Substitutions in a minibinder against a DUF1330 domain-containing protein

The target was a DUF1330 domain-containing protein from Alphaproteobacteria.

Target sequence: MGQRSLPAHGSRLTREENVTAYIIVEIDTKDEELMNEYRKHTPGLVSKFGGKFIVRGGHCTSLEGGWTPARVVVLEFPDRAKAERFYHSEEYKPVLAMRLKAGHSKAILIDGHDG

Starting binder: QPLNREAVFARFLTYLRAIFAYEGAGDIEGALRVADEAIAWLDRLEREVARARISGEDRRKDRNYVRGLQELAEDIRAELLR

Predicted structure:
Amino acid sequence: MGQRSLPAHGSRLTREENVTAYIIVEIDTKDEELMNEYRKHTPGLVSKFGGKFIVRGGHCTSLEGGWTPARVVVLEFPDRAKAERFYHSEEYKPVLAMRLKAGHSKAILIDGHDG
Amino acid sequence: QPLNREAVFARFLTYLRAIFAYEGAGDIEGALRVADEAIAWLDRLEREVARARISGEDRRKDRNYVRGLQELAEDIRAELLR
């Protein structure tokens, strides 16, 4: 008669349901006046999709690797789906076109840590 | 009087939404007509701003803003022709 304990079966987490998500943008502005107008139109859209700014052009110090971005924005969303809906929304599309005209930027969407 | 940037931005967004809607439907001719209307409106707006009775600094800022929108509209029109 063998007694075996089964491995803990529920240790895998459903990442989509319980993880905040972040959009991280590095911005090198070429047209300050156009970028200023763009910036006025993002807080309402971000909030509409359940997000918030947690970094918005704060002072940036390079700690290693020579990474010195001109401006960084970090948006927090309750989950990845909301971040994707914001970024791909018909409401954001023309506003995004203005940011891309006003400067060079890089953006990623990344899952937060549950822990 | 100084440019109402919020109203101008809102009207410009309306043009962009219409352009993208025509393009998404495969109606490139319709998209080009809307782009031409936006450019014509922005050209009229630029002339109004250029002769506005406001400070030289405010006029320069307003003209720069309108020019940025003109360039974007012209870039979009050019992309539709590719």
């Amino acid at each position: 008669m063998g007694q075996r304990s089964l491995p803990a079966h529920g240790s895998r987490l459903t990442r989509e349901e319980n993880v905040t998500a972040y959009i991280i943008v590095e911005i090198d502005t070429k047209d300050e006046e156009l970028m200023n107008e763009y910036r006025k139109h993002t807080p309402g859209l971000v909030s509409k999709f359940g997000g918030k700014f947690i970094v918005r052009g704060g002072h940036c110090t390079s700690l290693e690797g020579g990474w010195t971005p001109a401006r960084v924005v970090v948006l927090e969303f309750p989950d990845r789906a909301k971040a994707e809906r914001f970024y791909h929304s018909e409401e954001y599309k023309p506003v995004l076109a203005m940011r891309l005209k006003a400067g060079h930027s890089k953006a990623i969407l990344i899952d937060g840590h549950d822990g | 009087q100084p440019l109402n940037r919020e109203a101008v931005f809102a009207r410009f967004l309306t043009y962009l939404r219409a352009i993208f809607a025509y393009e998404g439907a495969g109606d490139i001719e319709g998209a080009l007509r809307v782009a031409d209307e936006a450019i014509a409106w922005l050209d009229r707006l630029e002339r109004e701003v250029a002769r506005a009775r406001i400070s030289g600094e405010d006029r320069r800022k307003d003209r720069n803003y309108v020019r940025g929108l003109q360039e974007l509209a012209e870039d979009i029109r050019a992309e539709l022709l590719r």

Nothing was measured in a laboratory; all structures and effects on binding were computed predictions.

1. The first variant carried F20→E in binder helix 1, where the phenylalanine lay against target K93 and P94. Honestly, the mutant looked like a step backward in the prediction. It had no reliable bound position, perhaps because a carboxylate was a poor replacement for a ring covering proline and the hydrocarbon stem of lysine.

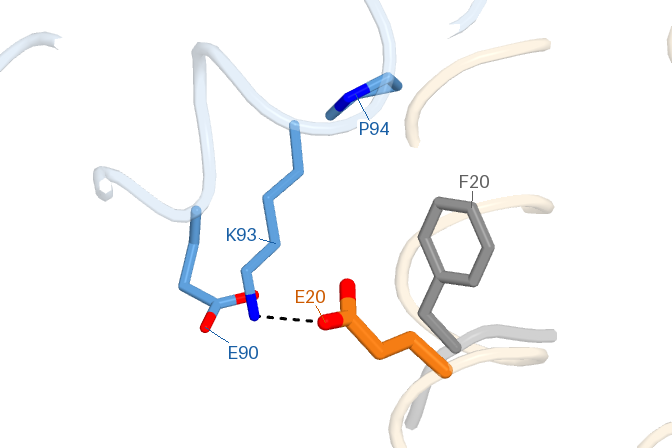
F20→E near target E90, K93 and P94, with the old side chain gray, the new one orange and target residues blue. Each close-up shows one of several predicted models, with close polar atoms joined by dashes; the text follows the consensus of the predictions, so the two can differ.

2. F9→T, also in helix 1, replaced a ring touching target H41 and M98. The thing to know about this substitution is that it greatly strengthened the predicted interaction, and it entered the parent sequence. Threonine kept both contacts, while binder L72 gained one with target A97. The smaller side chain probably let the helices settle more snugly.

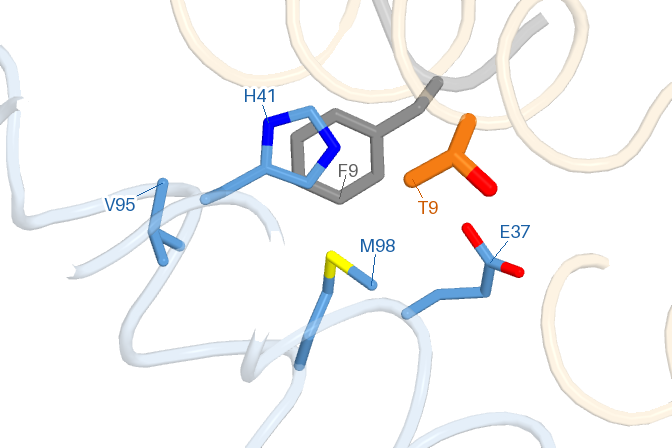
F9→T among target E37, H41, V95 and M98.

3. Y65→K changed a helix 3 tyrosine resting on target E33, L34 and E37. Its modelled effect on binding, judged against the parent sequence, was a reduction. Lysine formed salt bridges with target D31 and E33, but binder T9, L13 and L72 lost target M98, V95 and A97, respectively. The new charge pairs apparently did not repay the lost nonpolar packing.

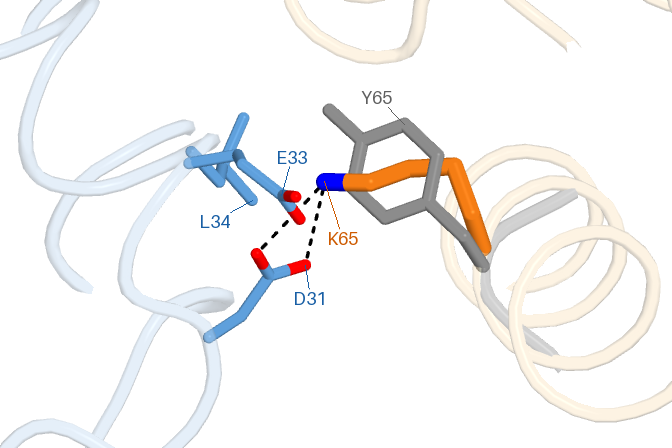
Y65→K near target D31, E33 and L34, with the old binder overlaid on the new pose.

4. L16→W enlarged a helix 1 leucine that met target P94. The predicted consequence for complex formation was a large loss. No dependable arrangement emerged, suggesting that there was too little room for an indole.

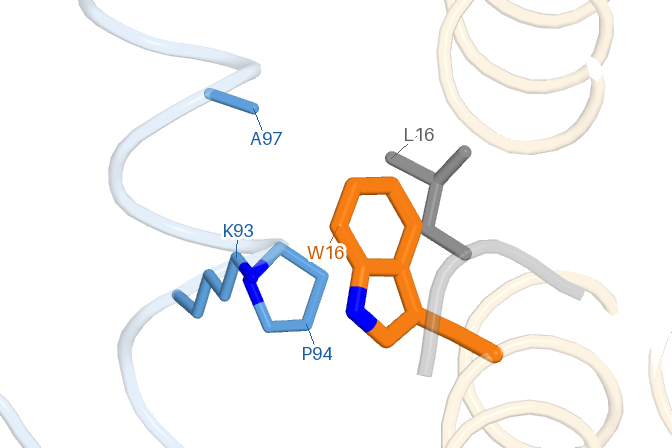
L16→W beside target K93, P94 and A97.

5. F20→Q put a neutral amide in place of the ring on target K93 and P94. Predicted binding afterward was sharply reduced. Glutamine still touched both residues, so the contacts alone did not explain the result; a flexible polar chain may have covered them less effectively.

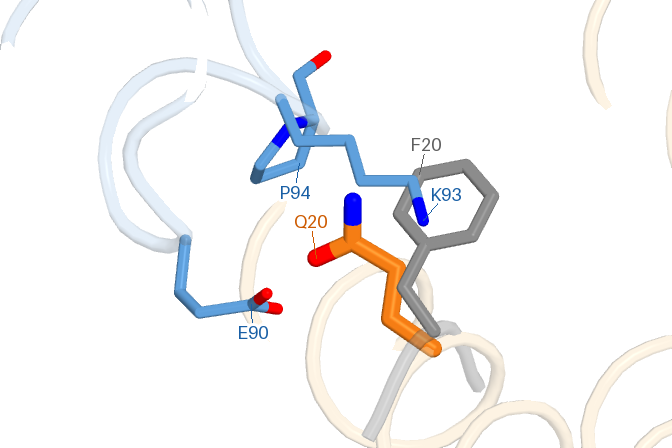
F20→Q with target E90, K93 and P94.

6. L72→Y altered the helix 3 leucine nestled against target A97, M98 and K101. In terms of expected binding, it made the binder far inferior to the parent sequence. The complex could not be placed with confidence, possibly because the long, rigid phenol did not fit where leucine had.

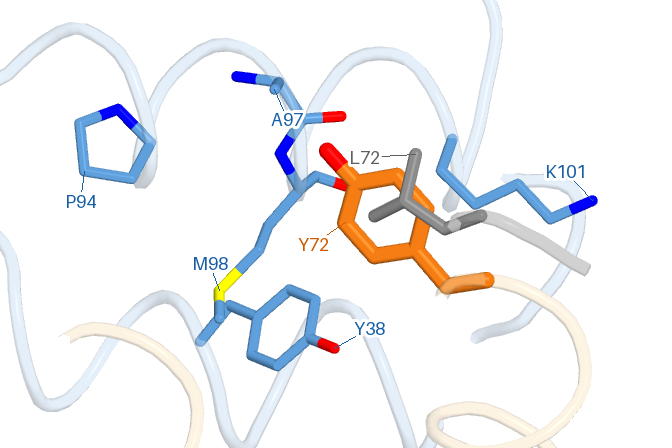
L72→Y amid target Y38, P94, A97, M98 and K101.

7. T9→N exchanged the threonine contacting target H41 and M98 for a residue of similar size. Honestly, this mutant looked like a long step backward in the model. Asparagine instead hydrogen-bonded to target E37, and binder Y65 lost target E33. Smallness alone therefore seemed insufficient; threonine's methyl group probably suited the methionine better than an amide did.

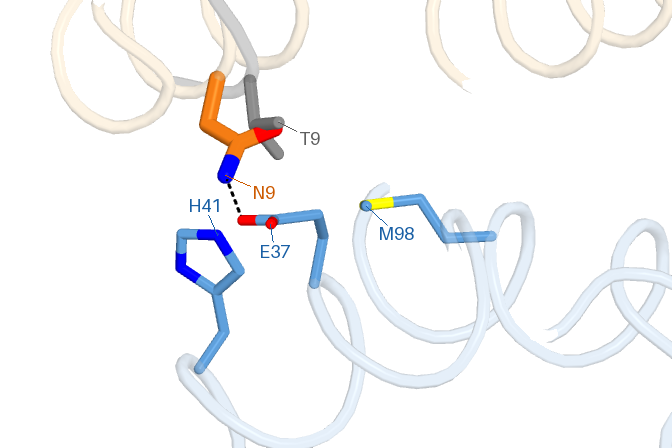
T9→N near target E37, H41 and M98.

8. F20→E was tried again, now alongside binder T9, removing the ring that covered target K93 and P94. The thing to know is that it greatly weakened the computed interaction. Again no trustworthy pose appeared, so the change at position 9 had apparently not made the ring dispensable.

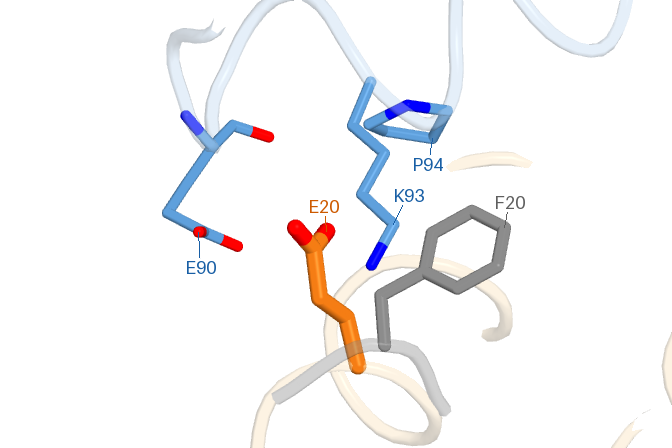
F20→E beside target E90, K93 and P94.

9. L72→D introduced an acid where leucine met target A97, M98 and K101. Judged against the parent sequence, the effect was a large reduction in predicted binding. The bound geometry was uncertain. Although aspartate could in principle pair with lysine, shedding its water beside alanine and methionine probably cost too much.

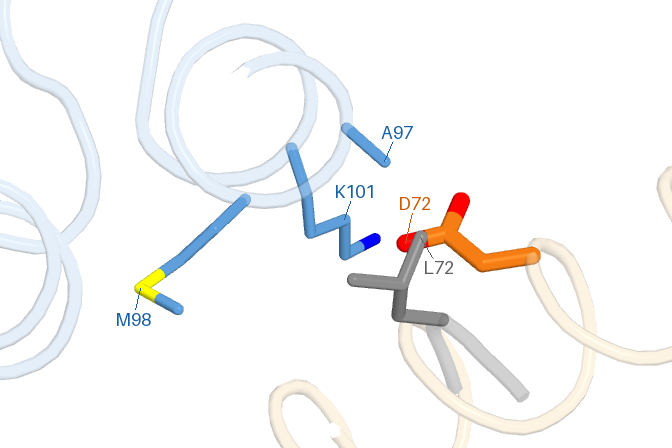
L72→D with target A97, M98 and K101.

10. G68→S added a side chain at a helix 3 glycine that only grazed target K101. The modelled consequence for complex formation was a gain, and S68 joined T9 in the parent sequence. Serine hydrogen-bonded to target D31 and leaned on L34. It probably helped by filling unused space without displacing existing contacts.

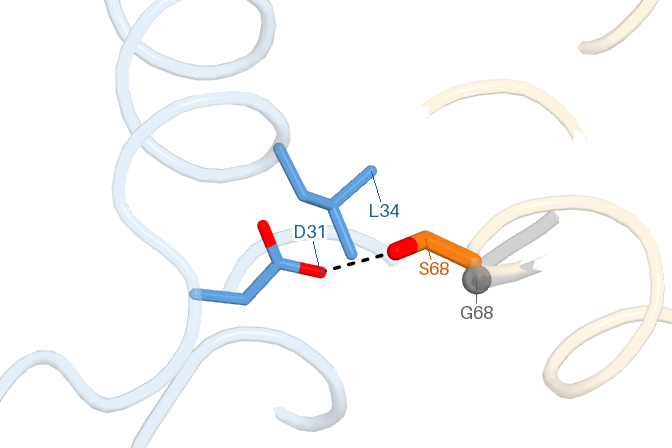
G68→S next to target D31 and L34.

11. L13→E replaced a helix 1 leucine surrounded by target H41, P94, V95 and M98. Binding after this substitution was predicted to fall steeply. No convincing complex formed, consistent with the penalty for burying a charge in a largely hydrophobic patch.

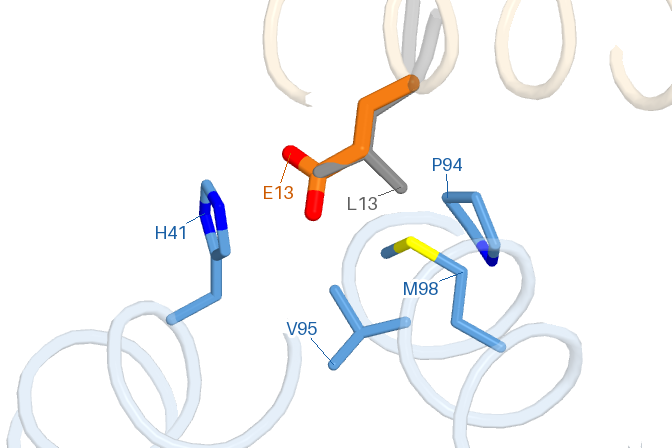
L13→E among target H41, P94, V95 and M98.

12. L16→R swapped the leucine on target P94 for a long, positive side chain. In terms of computed binding, it left the binder far inferior to the parent sequence. Its placement was unreliable. Together with the tryptophan variant, this suggested that the position needed both moderate size and nonpolar character.

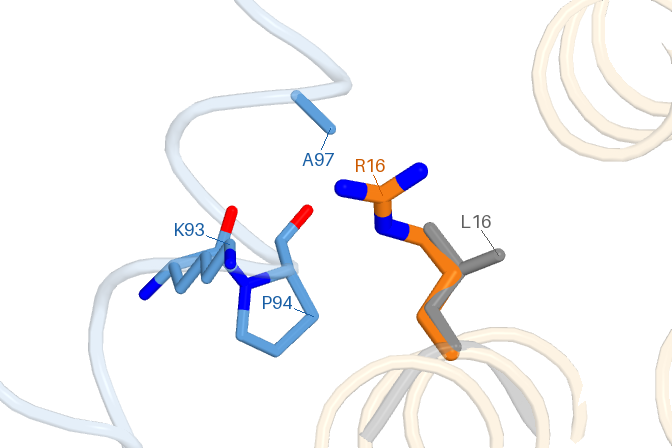
L16→R near target K93, P94 and A97, with the variant overlaid on the earlier design's pose.

13. F20→Y added a hydroxyl to the ring against target K93 and P94. Honestly, the prediction looked like a wash, and the parent sequence kept phenylalanine. Tyrosine preserved both contacts, though binder R5 lost target E37. Set beside glutamate and glutamine, it pointed to the aromatic ring as the useful feature.

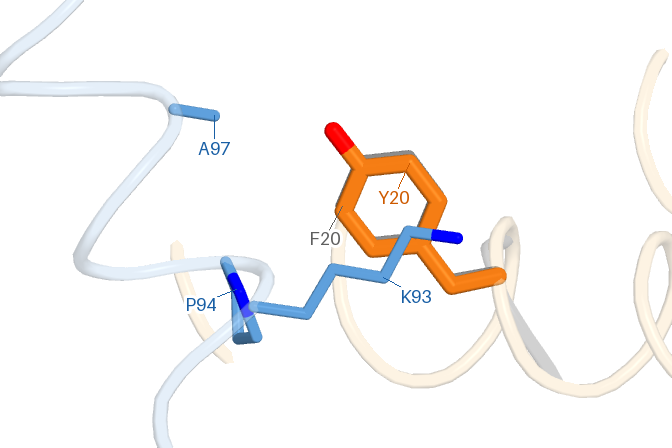
F20→Y beside target K93, P94 and A97.

14. L72→W put an indole in place of the leucine touching target A97, M98 and K101. The thing to know here is that the modelled interaction became much weaker. Tryptophan retained those neighbors and reached target L34, but binder S68 lost its hydrogen bond to target D31, and binder E71 its salt bridge to target K101. The extra bulk likely nudged helix 3 out of position.

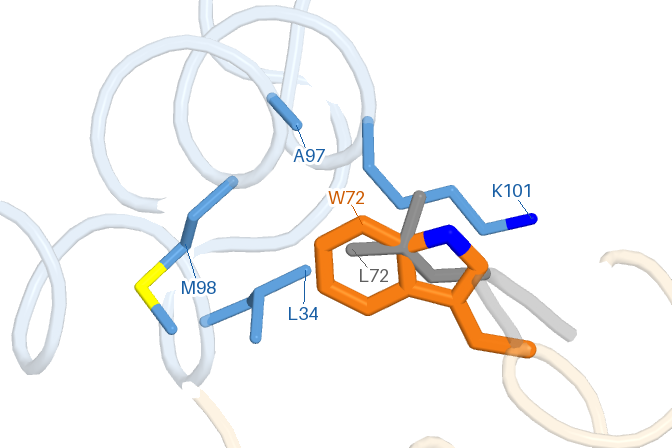
L72→W amid target L34, A97, M98 and K101.

15. L72→P replaced the same leucine, which sat against target A97, M98 and K101. Its predicted effect on binding, relative to the parent sequence, was a severe reduction. No credible docking resulted. Proline lacks a backbone amide hydrogen, so it may have distorted the helix as well as removing leucine's packing.

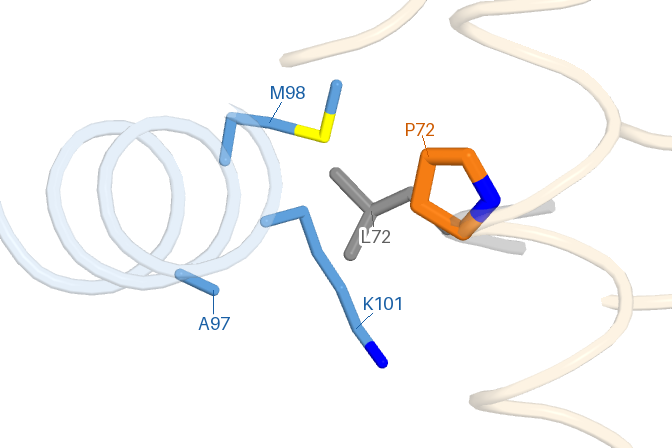
L72→P near target A97, M98 and K101.

16. E71→D shortened a helix 3 glutamate that formed a salt bridge with target K101. The computed consequence for complex formation was little difference, and the substitution was not kept. Aspartate scarcely reached the lysine, which implied that this bridge contributed little by itself.

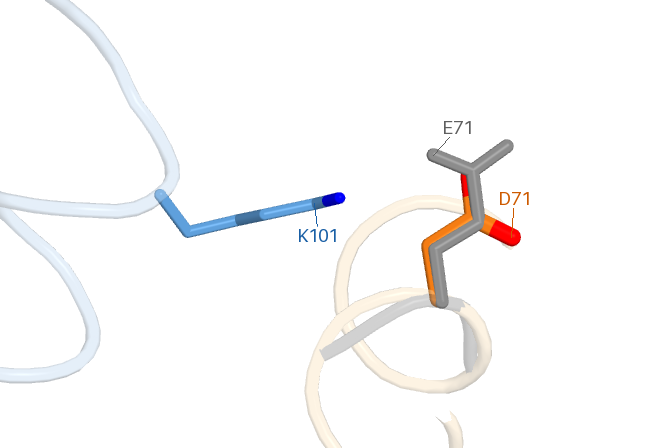
E71→D beside target K101.

17. Y65→K was revisited with binder S68 present, removing the ring on target E33, L34 and E37. Expected binding afterward was greatly reduced. Lysine again paired with target D31 and E33, and binder E6 gained a salt bridge to target K40, but binder T9 lost target H41 and M98. Once more, charge pairing seemed to come at the expense of more valuable packing.

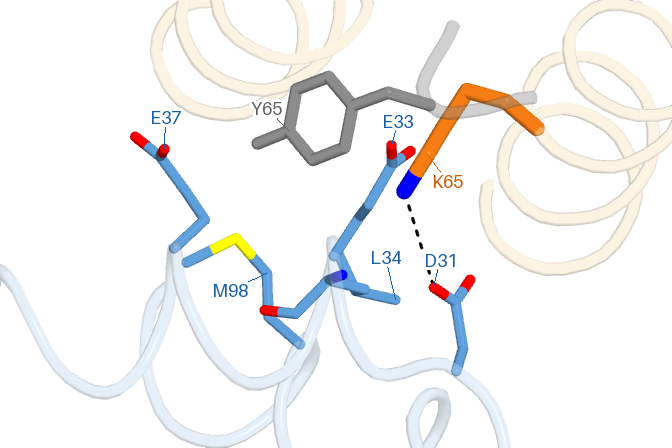
Y65→K with target D31, E33, L34, E37 and M98.

The best design was variant 10, which combined F9→T and G68→S and was predicted to bind far better than the start, with a confidently modelled interface.

Final binder: QPLNREAVTARFLTYLRAIFAYEGAGDIEGALRVADEAIAWLDRLEREVARARISGEDRRKDRNYVRSLQELAEDIRAELLR

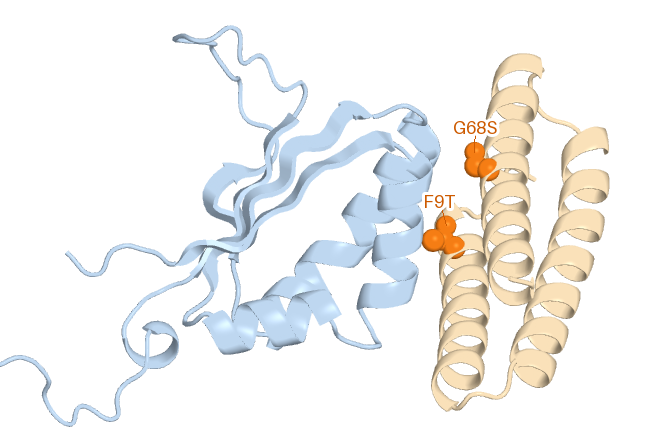
The whole final complex, with the target pale blue, the binder pale orange and the side chains from F9→T and G68→S as orange spheres.

The predictions favored a binder that covered target H41, P94, V95, A97 and M98 with closely fitting, mostly nonpolar side chains. On binder helix 1, that meant a compact threonine at 9, leucines at 13 and 16, and phenylalanine or tyrosine at 20. On helix 3, it meant tyrosine at 65, a small serine at 68 to hydrogen-bond with target D31, and leucine at 72. Either acid served at 71. Binder R5, R17 and D75 also contacted the target but were never varied.

The predictions disfavored charge at binder positions 13, 16, 20 and 72, amides at 9 and 20, bulky rings at 9, 16 and 72, and proline at 72. They also argued against lysine at 65, where new salt bridges came with a loss of hydrophobic packing.